# Mutations in a minibinder against a TetR family regulator

A phenylalanine in a target loop stood out at this site, with aromatic, leucine and arginine side chains of the starting binder gathered around it. The target was a bacterial TetR family regulatory protein from Nocardiaceae, and the binder had 66 residues. All structures and binding effects described here were computed, not measured.

Target sequence: MSSEGADSAGSARRRARPQRHYLPGEARRDRILDVAVDHFSRFGYAGSSLARIAAGAGVSDAGVLHHFRTKRELFDAVIDLREQAFVGEGFELPQTVHDLFRQLARSVRNSVQRPELVRLRAVLSGEALLESNPAGERLRGNLAWIISHLVPIVERGVESGELRPEVEPRQVVLQLMALNDGLRNQWVTSPEIVDLPNDFEAAADALLRSITADGSGLSS

Starting binder: MREFDPSDRDYLLDLFAEYRKRKYYGLDPSEVYDEIMSYLSENFDDDTSSLVLFLFYFLFGVRLDR

Backbone model:
Amino acid sequence: MSSEGADSAGSARRRARPQRHYLPGEARRDRILDVAVDHFSRFGYAGSSLARIAAGAGVSDAGVLHHFRTKRELFDAVIDLREQAFVGEGFELPQTVHDLFRQLARSVRNSVQRPELVRLRAVLSGEALLESNPAGERLRGNLAWIISHLVPIVERGVESGELRPEVEPRQVVLQLMALNDGLRNQWVTSPEIVDLPNDFEAAADALLRSITADGSGLSS
Amino acid sequence: MREFDPSDRDYLLDLFAEYRKRKYYGLDPSEVYDEIMSYLSENFDDDTSSLVLFLFYFLFGVRLDR
């Protein structure tokens, strides 16, 4: 694959970016994975089977085994497939903590366009609590990783005066992630009560107002 | 170090898609991982790089592992 025009100079020394190339069987693998997302989101790891997923995808058991030797291998591939609605034009690097919160709220709003993926995340986060469940193995260290990658922008917000000087960056990240995870799970189980995009936005706004030096939130 | 702009985003999106494709099909993603990390380290400070990696994880579900 070749790179797009704007990045061609930056990548010229490394390699040509290959154009998307479909191998024989890629469409079948993708169909198997789509069915697997649905099955795992409804039944979890333990309640799903390769045979039922094969049947749902319209392929033989041998056809599934050609791509995935075990349920665990298929599950790992499903976990790696976490695609939300495309956000190409909407992805901008936030310059401030306000911008970060706005971008996260926008992402949560877009996520409901693929509710099966939201449900999958909720199911897997619950299964990750069980001993020896593959979801737990996949999610190990995830919170520490998130903290290490988000704390710097929050620290810059404190240093710049955007946030109050007593704000603890780690606590901000923990609370923001707790709101994201908790409201997602509540929406999955009680969609008639929780309006995920608006309820996350309201919660994020309240958190932001509590930490900004001027009391401003997402809008003001 | 320079500002992150839409051409950086688009370049990294292509690399992340290739990284995901390689993981998906059981191919070795190491070369793409190294290219992503080199691009970030050559062009941006550590804080910017960390935020970019988080956003790709949060928006697209891709956490880089070797």

That phenylalanine, target Phe91, met the binder's first and third helices. The third also lay against target Leu104, Trp145, Ile146 and His149. Each design mutated the current lead, initially the starting binder.

## Design 1

Arg20 to His and Lys21 to Asn replaced a salt bridge partner of target Glu83 and a residue grazing target Glu26. The pair was predicted to be harmless, leaving binding about unchanged, and was not kept. In a shifted pose, His20 only brushed target Asp80 and Asn21 had no stable partner. New hydrogen bonds elsewhere may have offset the losses.

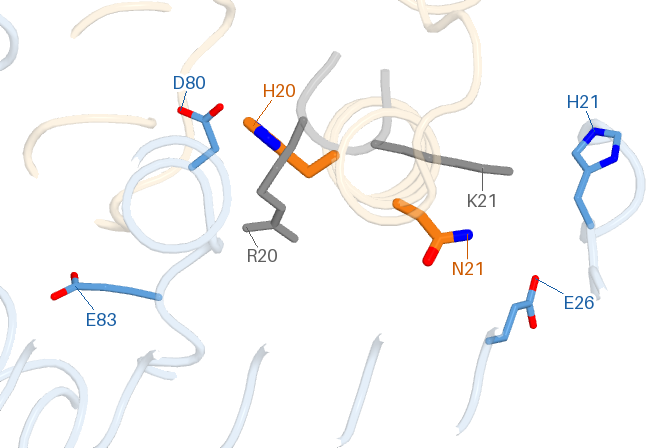
Arg20 to His and Lys21 to Asn (old side chains gray, new orange) near target His21, Glu26, Asp80 and Glu83 (blue). Dashes in these pictures mark polar contacts in a single prediction; some don't hold up in repeat predictions, and the text doesn't count them.

## Design 2

Asp10 to Tyr changed a residue without lasting contacts, while Tyr25 to Gln removed a ring resting on target Glu26 and Arg29. Together they were predicted to be very harmful. The binder could not be placed reliably, so lost aromatic packing was only a possible cause.

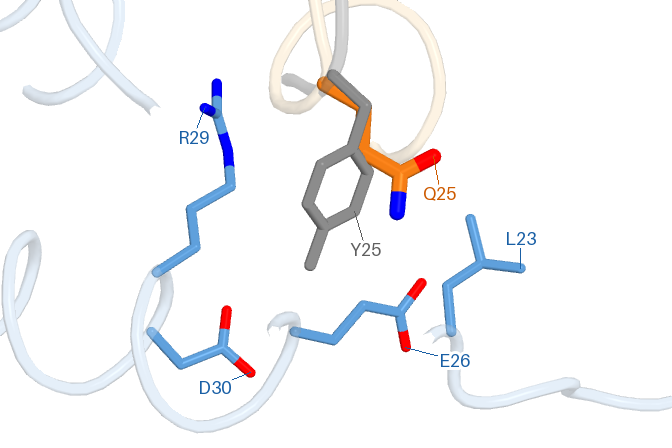
Tyr25 to Gln, overlaid on the earlier pose, near target Glu26 and Arg29.

## Design 3

Tyr11 to Lys, at a position without steady contacts, accompanied Phe58 to Trp, where phenylalanine touched target Leu104, Ser107 and Asn180. The predicted effect was harmful. Trp58 met target Leu104, Ile146, Leu150 and Met177, but the binder shifted and lost its salt bridge to target Arg156, perhaps to accommodate the larger ring.

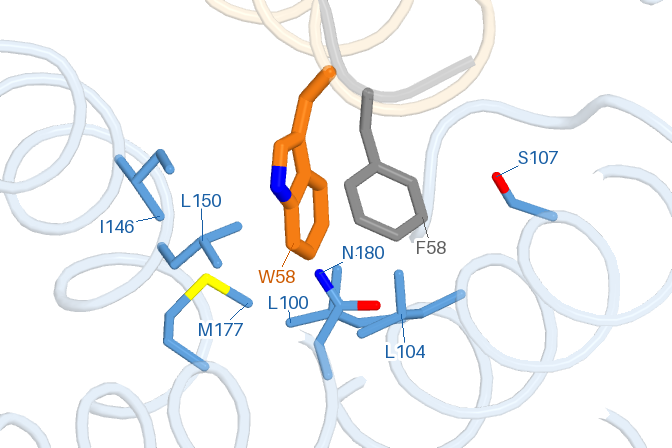
Phe58 to Trp among target Leu104, Ile146, Leu150 and Met177.

## Design 4

Tyr25 to Glu removed the ring beside target Glu26 and Arg29, and Arg63 to Leu replaced a residue that hydrogen-bonded to target Asn142 and lay on Trp145. This was predicted to be severely harmful. No dependable pose emerged, and either mutation could have been responsible.

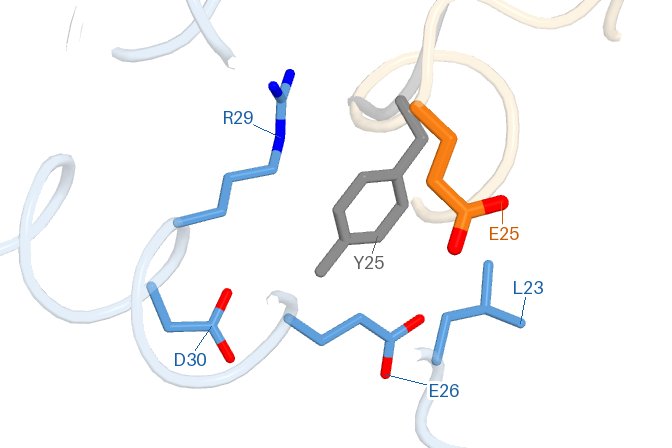
Tyr25 to Glu, overlaid on the earlier pose, near target Glu26, Arg29 and Asp30.

## Design 5

Asp14 to Glu lengthened the salt bridge partner of target Arg17, and Phe58 to Trp enlarged the ring against target Leu104, Ser107 and Asn180. The combination was predicted to be harmful. Glu14 lost the bridge, while Trp58 made the same contacts as in design 3. The pose shifted and the bridge to target Arg156 also broke, so lost charge pairing may have contributed.

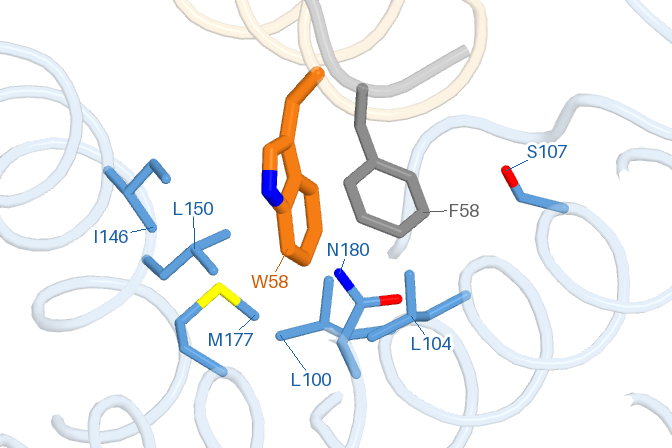
Phe58 to Trp with target Leu104, Ser107, Met177 and Asn180.

## Design 6

Arg20 to Gln removed the charge paired with target Glu83 and was predicted to be harmful. Gln20 settled against target Gln84 as the binder moved. Because design 1 tolerated losing the same bridge, the rearrangement, which drew binder Tyr24 off target Leu33 and Leu81, seemed the likelier cause.

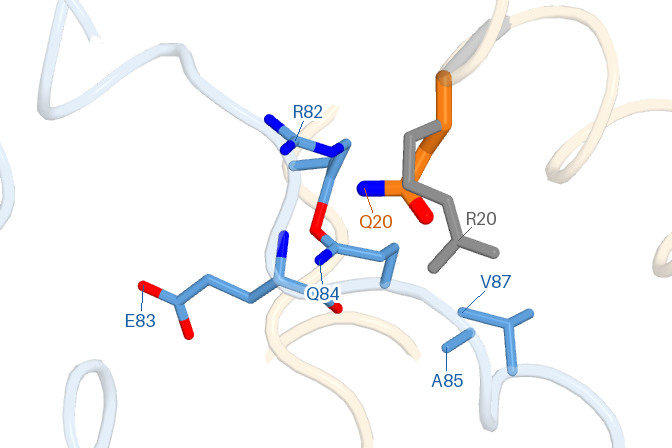
Arg20 to Gln near target Glu83 and Gln84, with the old binder overlaid on the new pose.

## Design 7

Glu35 to Trp altered a residue with no stable partner, and Asp47 to Thr replaced one that touched target Pro152 and paired with Arg156. Predicted to be helpful, this design became the current lead. Trp35 remained unengaged, while Thr47 fitted against target Pro152, Ile153 and Arg156. In the shifted pose, binder Asp45 took over the salt bridge, plausibly allowing extra packing without sacrificing charge pairing.

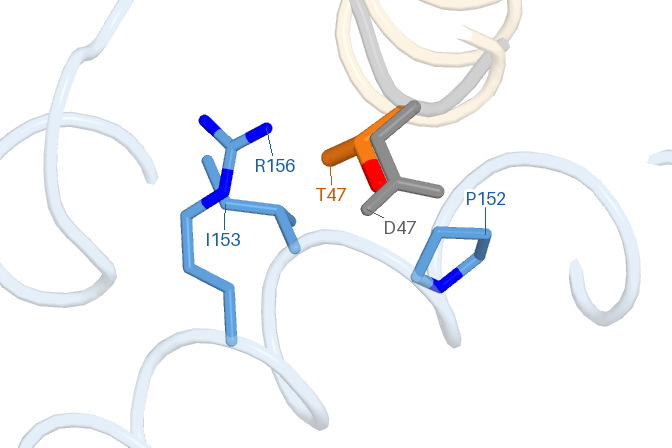
Asp47 to Thr beside target Pro152, Ile153 and Arg156.

## Design 8

Arg9 to Asp reversed the charge of a residue that lay against target Phe91 and hydrogen-bonded to its backbone. The mutation was predicted to be harmful. The pose shifted and Asp9 held no contact, probably because this short side chain could neither reach the loop nor donate the bond.

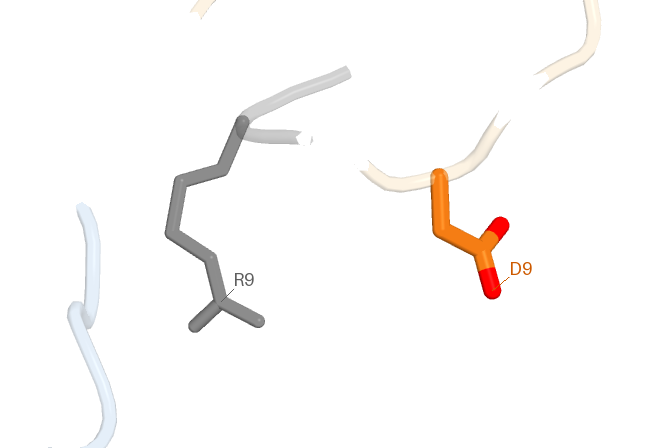
Arg9 to Asp, with the old binder overlaid on the new pose and no target residue near enough to draw.

## Design 9

Thr47 to Tyr enlarged the residue against target Pro152, Ile153 and Arg156, and Gly61 to His added a side chain where glycine skimmed target Glu83. The pair was predicted to be harmful. His61 reached target Arg82 and Glu83, but Tyr47 left target Pro152 and binder Asp45 lost its salt bridge, possibly through crowding.

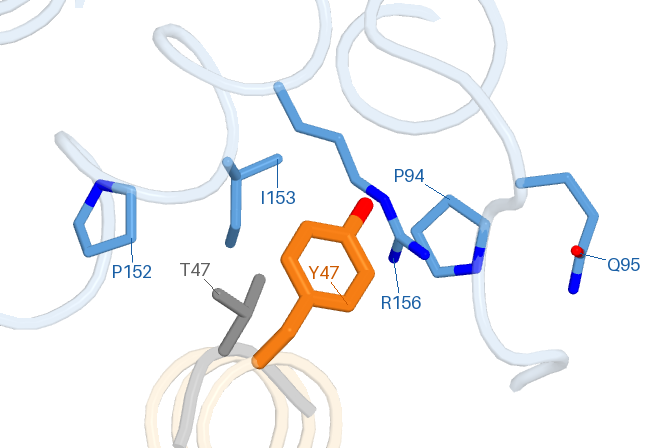
Thr47 to Tyr near target Pro152, Ile153 and Arg156.

## Design 10

Trp35 to Tyr changed an unengaged residue, and Phe58 to Trp replaced the ring then touching target Leu104 and Ser107. The predicted effect was helpful, and both entered the current lead. Tyr35 lay along target Ala16, Arg17 and Pro18. Trp58 contacted target Leu104, Met177 and Asn180 and hydrogen-bonded to Ser107, a bond absent in designs 3 and 5. Tryptophan's value may therefore have depended on its seating, although Tyr35 could also explain the gain.

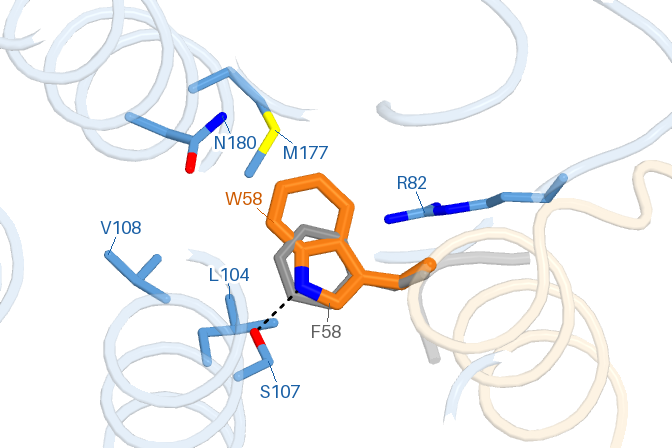
Phe58 to Trp among target Leu104, Ser107, Met177 and Asn180.

## Design 11

Ser50 to Gln lengthened a small residue facing target His149. This single change was predicted to be very harmful. Gln50 still touched that histidine, so the contacts did not explain the result, though space there may have been tight.

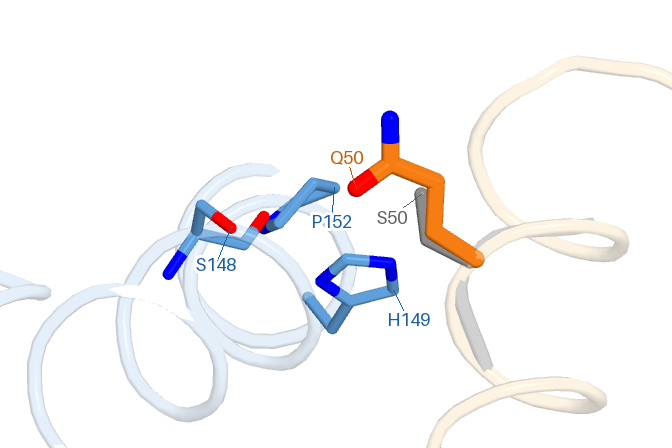
Ser50 to Gln beside target Ser148, His149 and Pro152.

## Design 12

Ser7 to Glu replaced a hydrogen bond partner of target Arg15, and Leu51 to Ala trimmed a residue against target Leu93 and Pro94. They were predicted to be harmful. Glu7 formed a salt bridge with that arginine, while Ala51 touched target Pro94 and Ile153 but not Leu93. Reduced hydrophobic burial may have outweighed the new bridge.

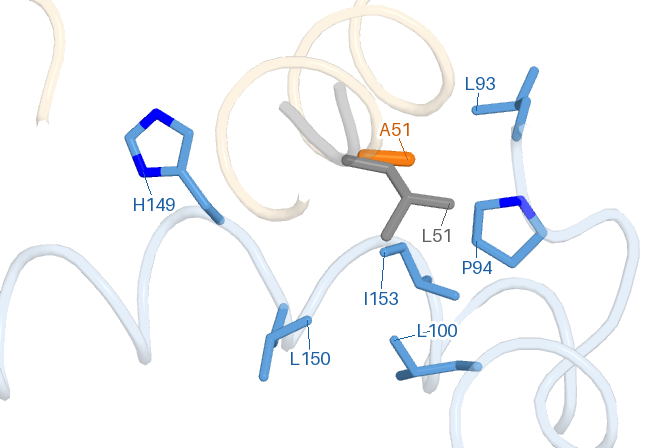
Leu51 to Ala near target Leu93, Pro94 and Ile153.

## Design 13

Phe54 to Ile removed a ring contacting target Leu104, Ile146 and Leu150, and Phe56 to Leu removed one against target Phe91. The result was predicted to be strongly harmful. Ile54 gained target Trp145 and His149 but no longer reached Leu104, and Leu56 merely grazed target Phe91. The smaller side chains probably filled these spaces less well.

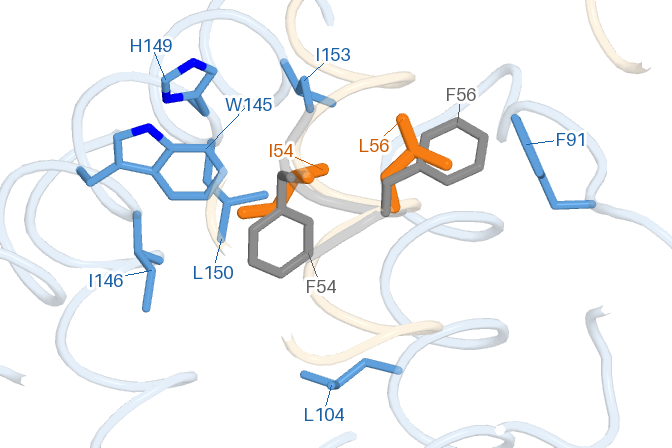
Phe54 to Ile and Phe56 to Leu with target Phe91, Leu104, Ile146 and Leu150.

## Design 14

Arg9 to Thr shortened the residue that packed against target Phe91 and bonded to its backbone. It was predicted to be highly harmful. Thr9 kept both interactions, but the pose moved and binder Thr47 left target Pro152, Ile153 and Arg156. Arginine's length may have let the binder hold both patches at once.

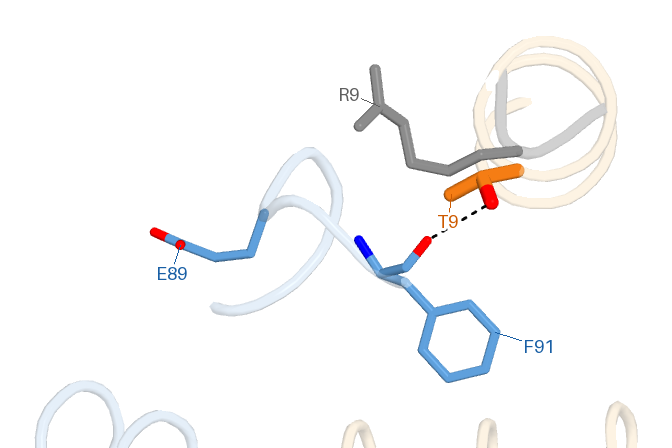
Arg9 to Thr beside target Glu89 and Phe91.

## Design 15

Leu13 to Gln changed a residue with no persistent target contact. The mutation was predicted to be helpful and joined the current lead. Gln13 only brushed target Phe86, Val87 and Gly90, while binder Tyr25 gained packing with target Arg29, and binder Phe60 with target Phe91. The benefit may thus have been indirect.

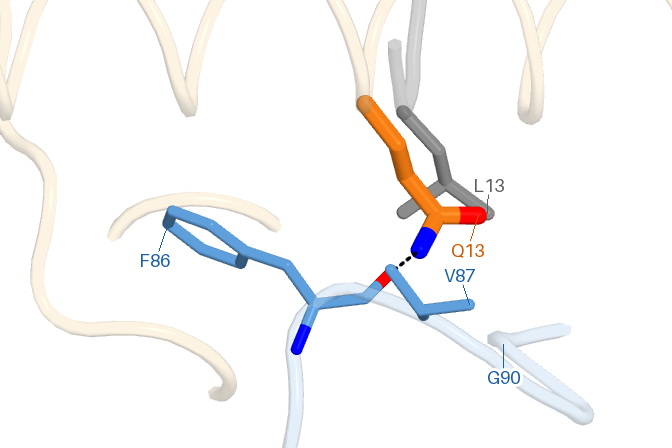
Leu13 to Gln near target Phe86, Val87 and Gly90.

## Design 16

Leu59 to Ser put a small polar group where leucine had rested on target Phe91. Its predicted effect was harmful. Ser59 touched target Phe86 instead, probably leaving Phe91 with less hydrophobic cover.

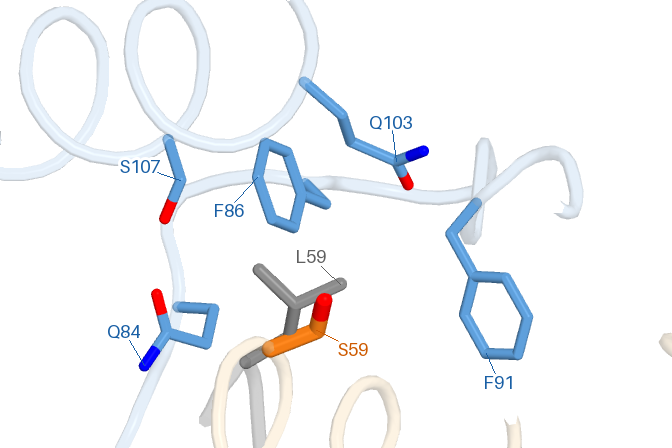
Leu59 to Ser near target Phe86 and Phe91.

## Design 17

Asp45 to Pro altered a loop residue that by then only lightly touched target Arg156. The change was predicted to be very harmful. Pro45 had no stable partner, and binder Arg9 and Phe56 lost interactions with target Phe91. Proline may have distorted the loop leading into the third helix, and the lost charge may also have mattered.

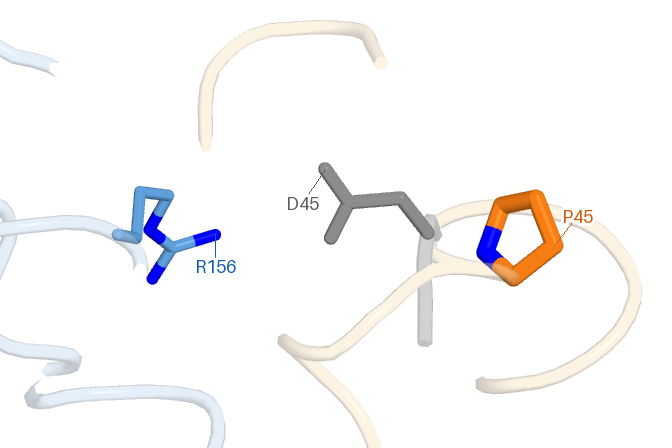
Asp45 to Pro near target Arg156.

## The final lead and the target's preferences

Design 15 was the best overall and was predicted to be far better than the start. It carried Leu13 to Gln, Glu35 to Tyr, Asp47 to Thr and Phe58 to Trp.

Final binder: MREFDPSDRDYLQDLFAEYRKRKYYGLDPSEVYDYIMSYLSENFDDTTSSLVLFLFYWLFGVRLDR

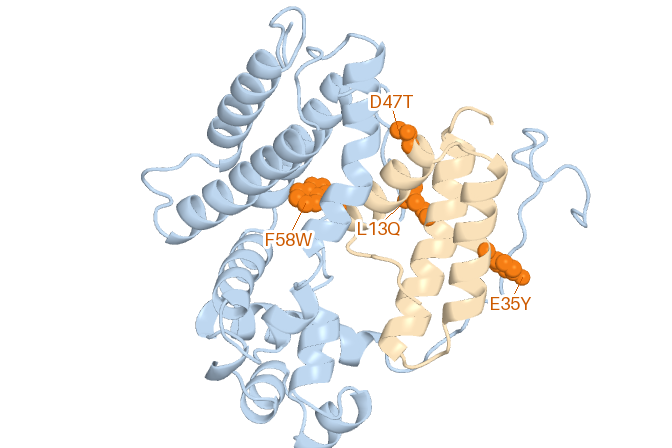
The final complex, with the target pale blue, the binder pale orange and side chains differing from the start as orange spheres.

The predictions favored a binder with large hydrophobic side chains on its third helix: Phe54 and a suitably seated Trp58 toward target Leu104, and Leu51, Phe56 and Leu59 against the target loop spanning Phe91 to Pro94. Compact residues, Thr47 and Ser50, suited the target helix bearing His149 and Arg156. Elsewhere on the binder, the favored arrangement had a long Arg9 reaching the target Phe91 backbone, a polar Gln13, and aromatic Tyr25 and Tyr35 against the target's N-terminal region.

The predictions disfavored shortening binder Arg9, glutamine at position 20 or 50, serine at 59 and proline at 45. Designs that removed rings at 25, 54 and 56, trimmed Leu51 or enlarged Thr47 also fared worse, although those mutations were tested only in pairs.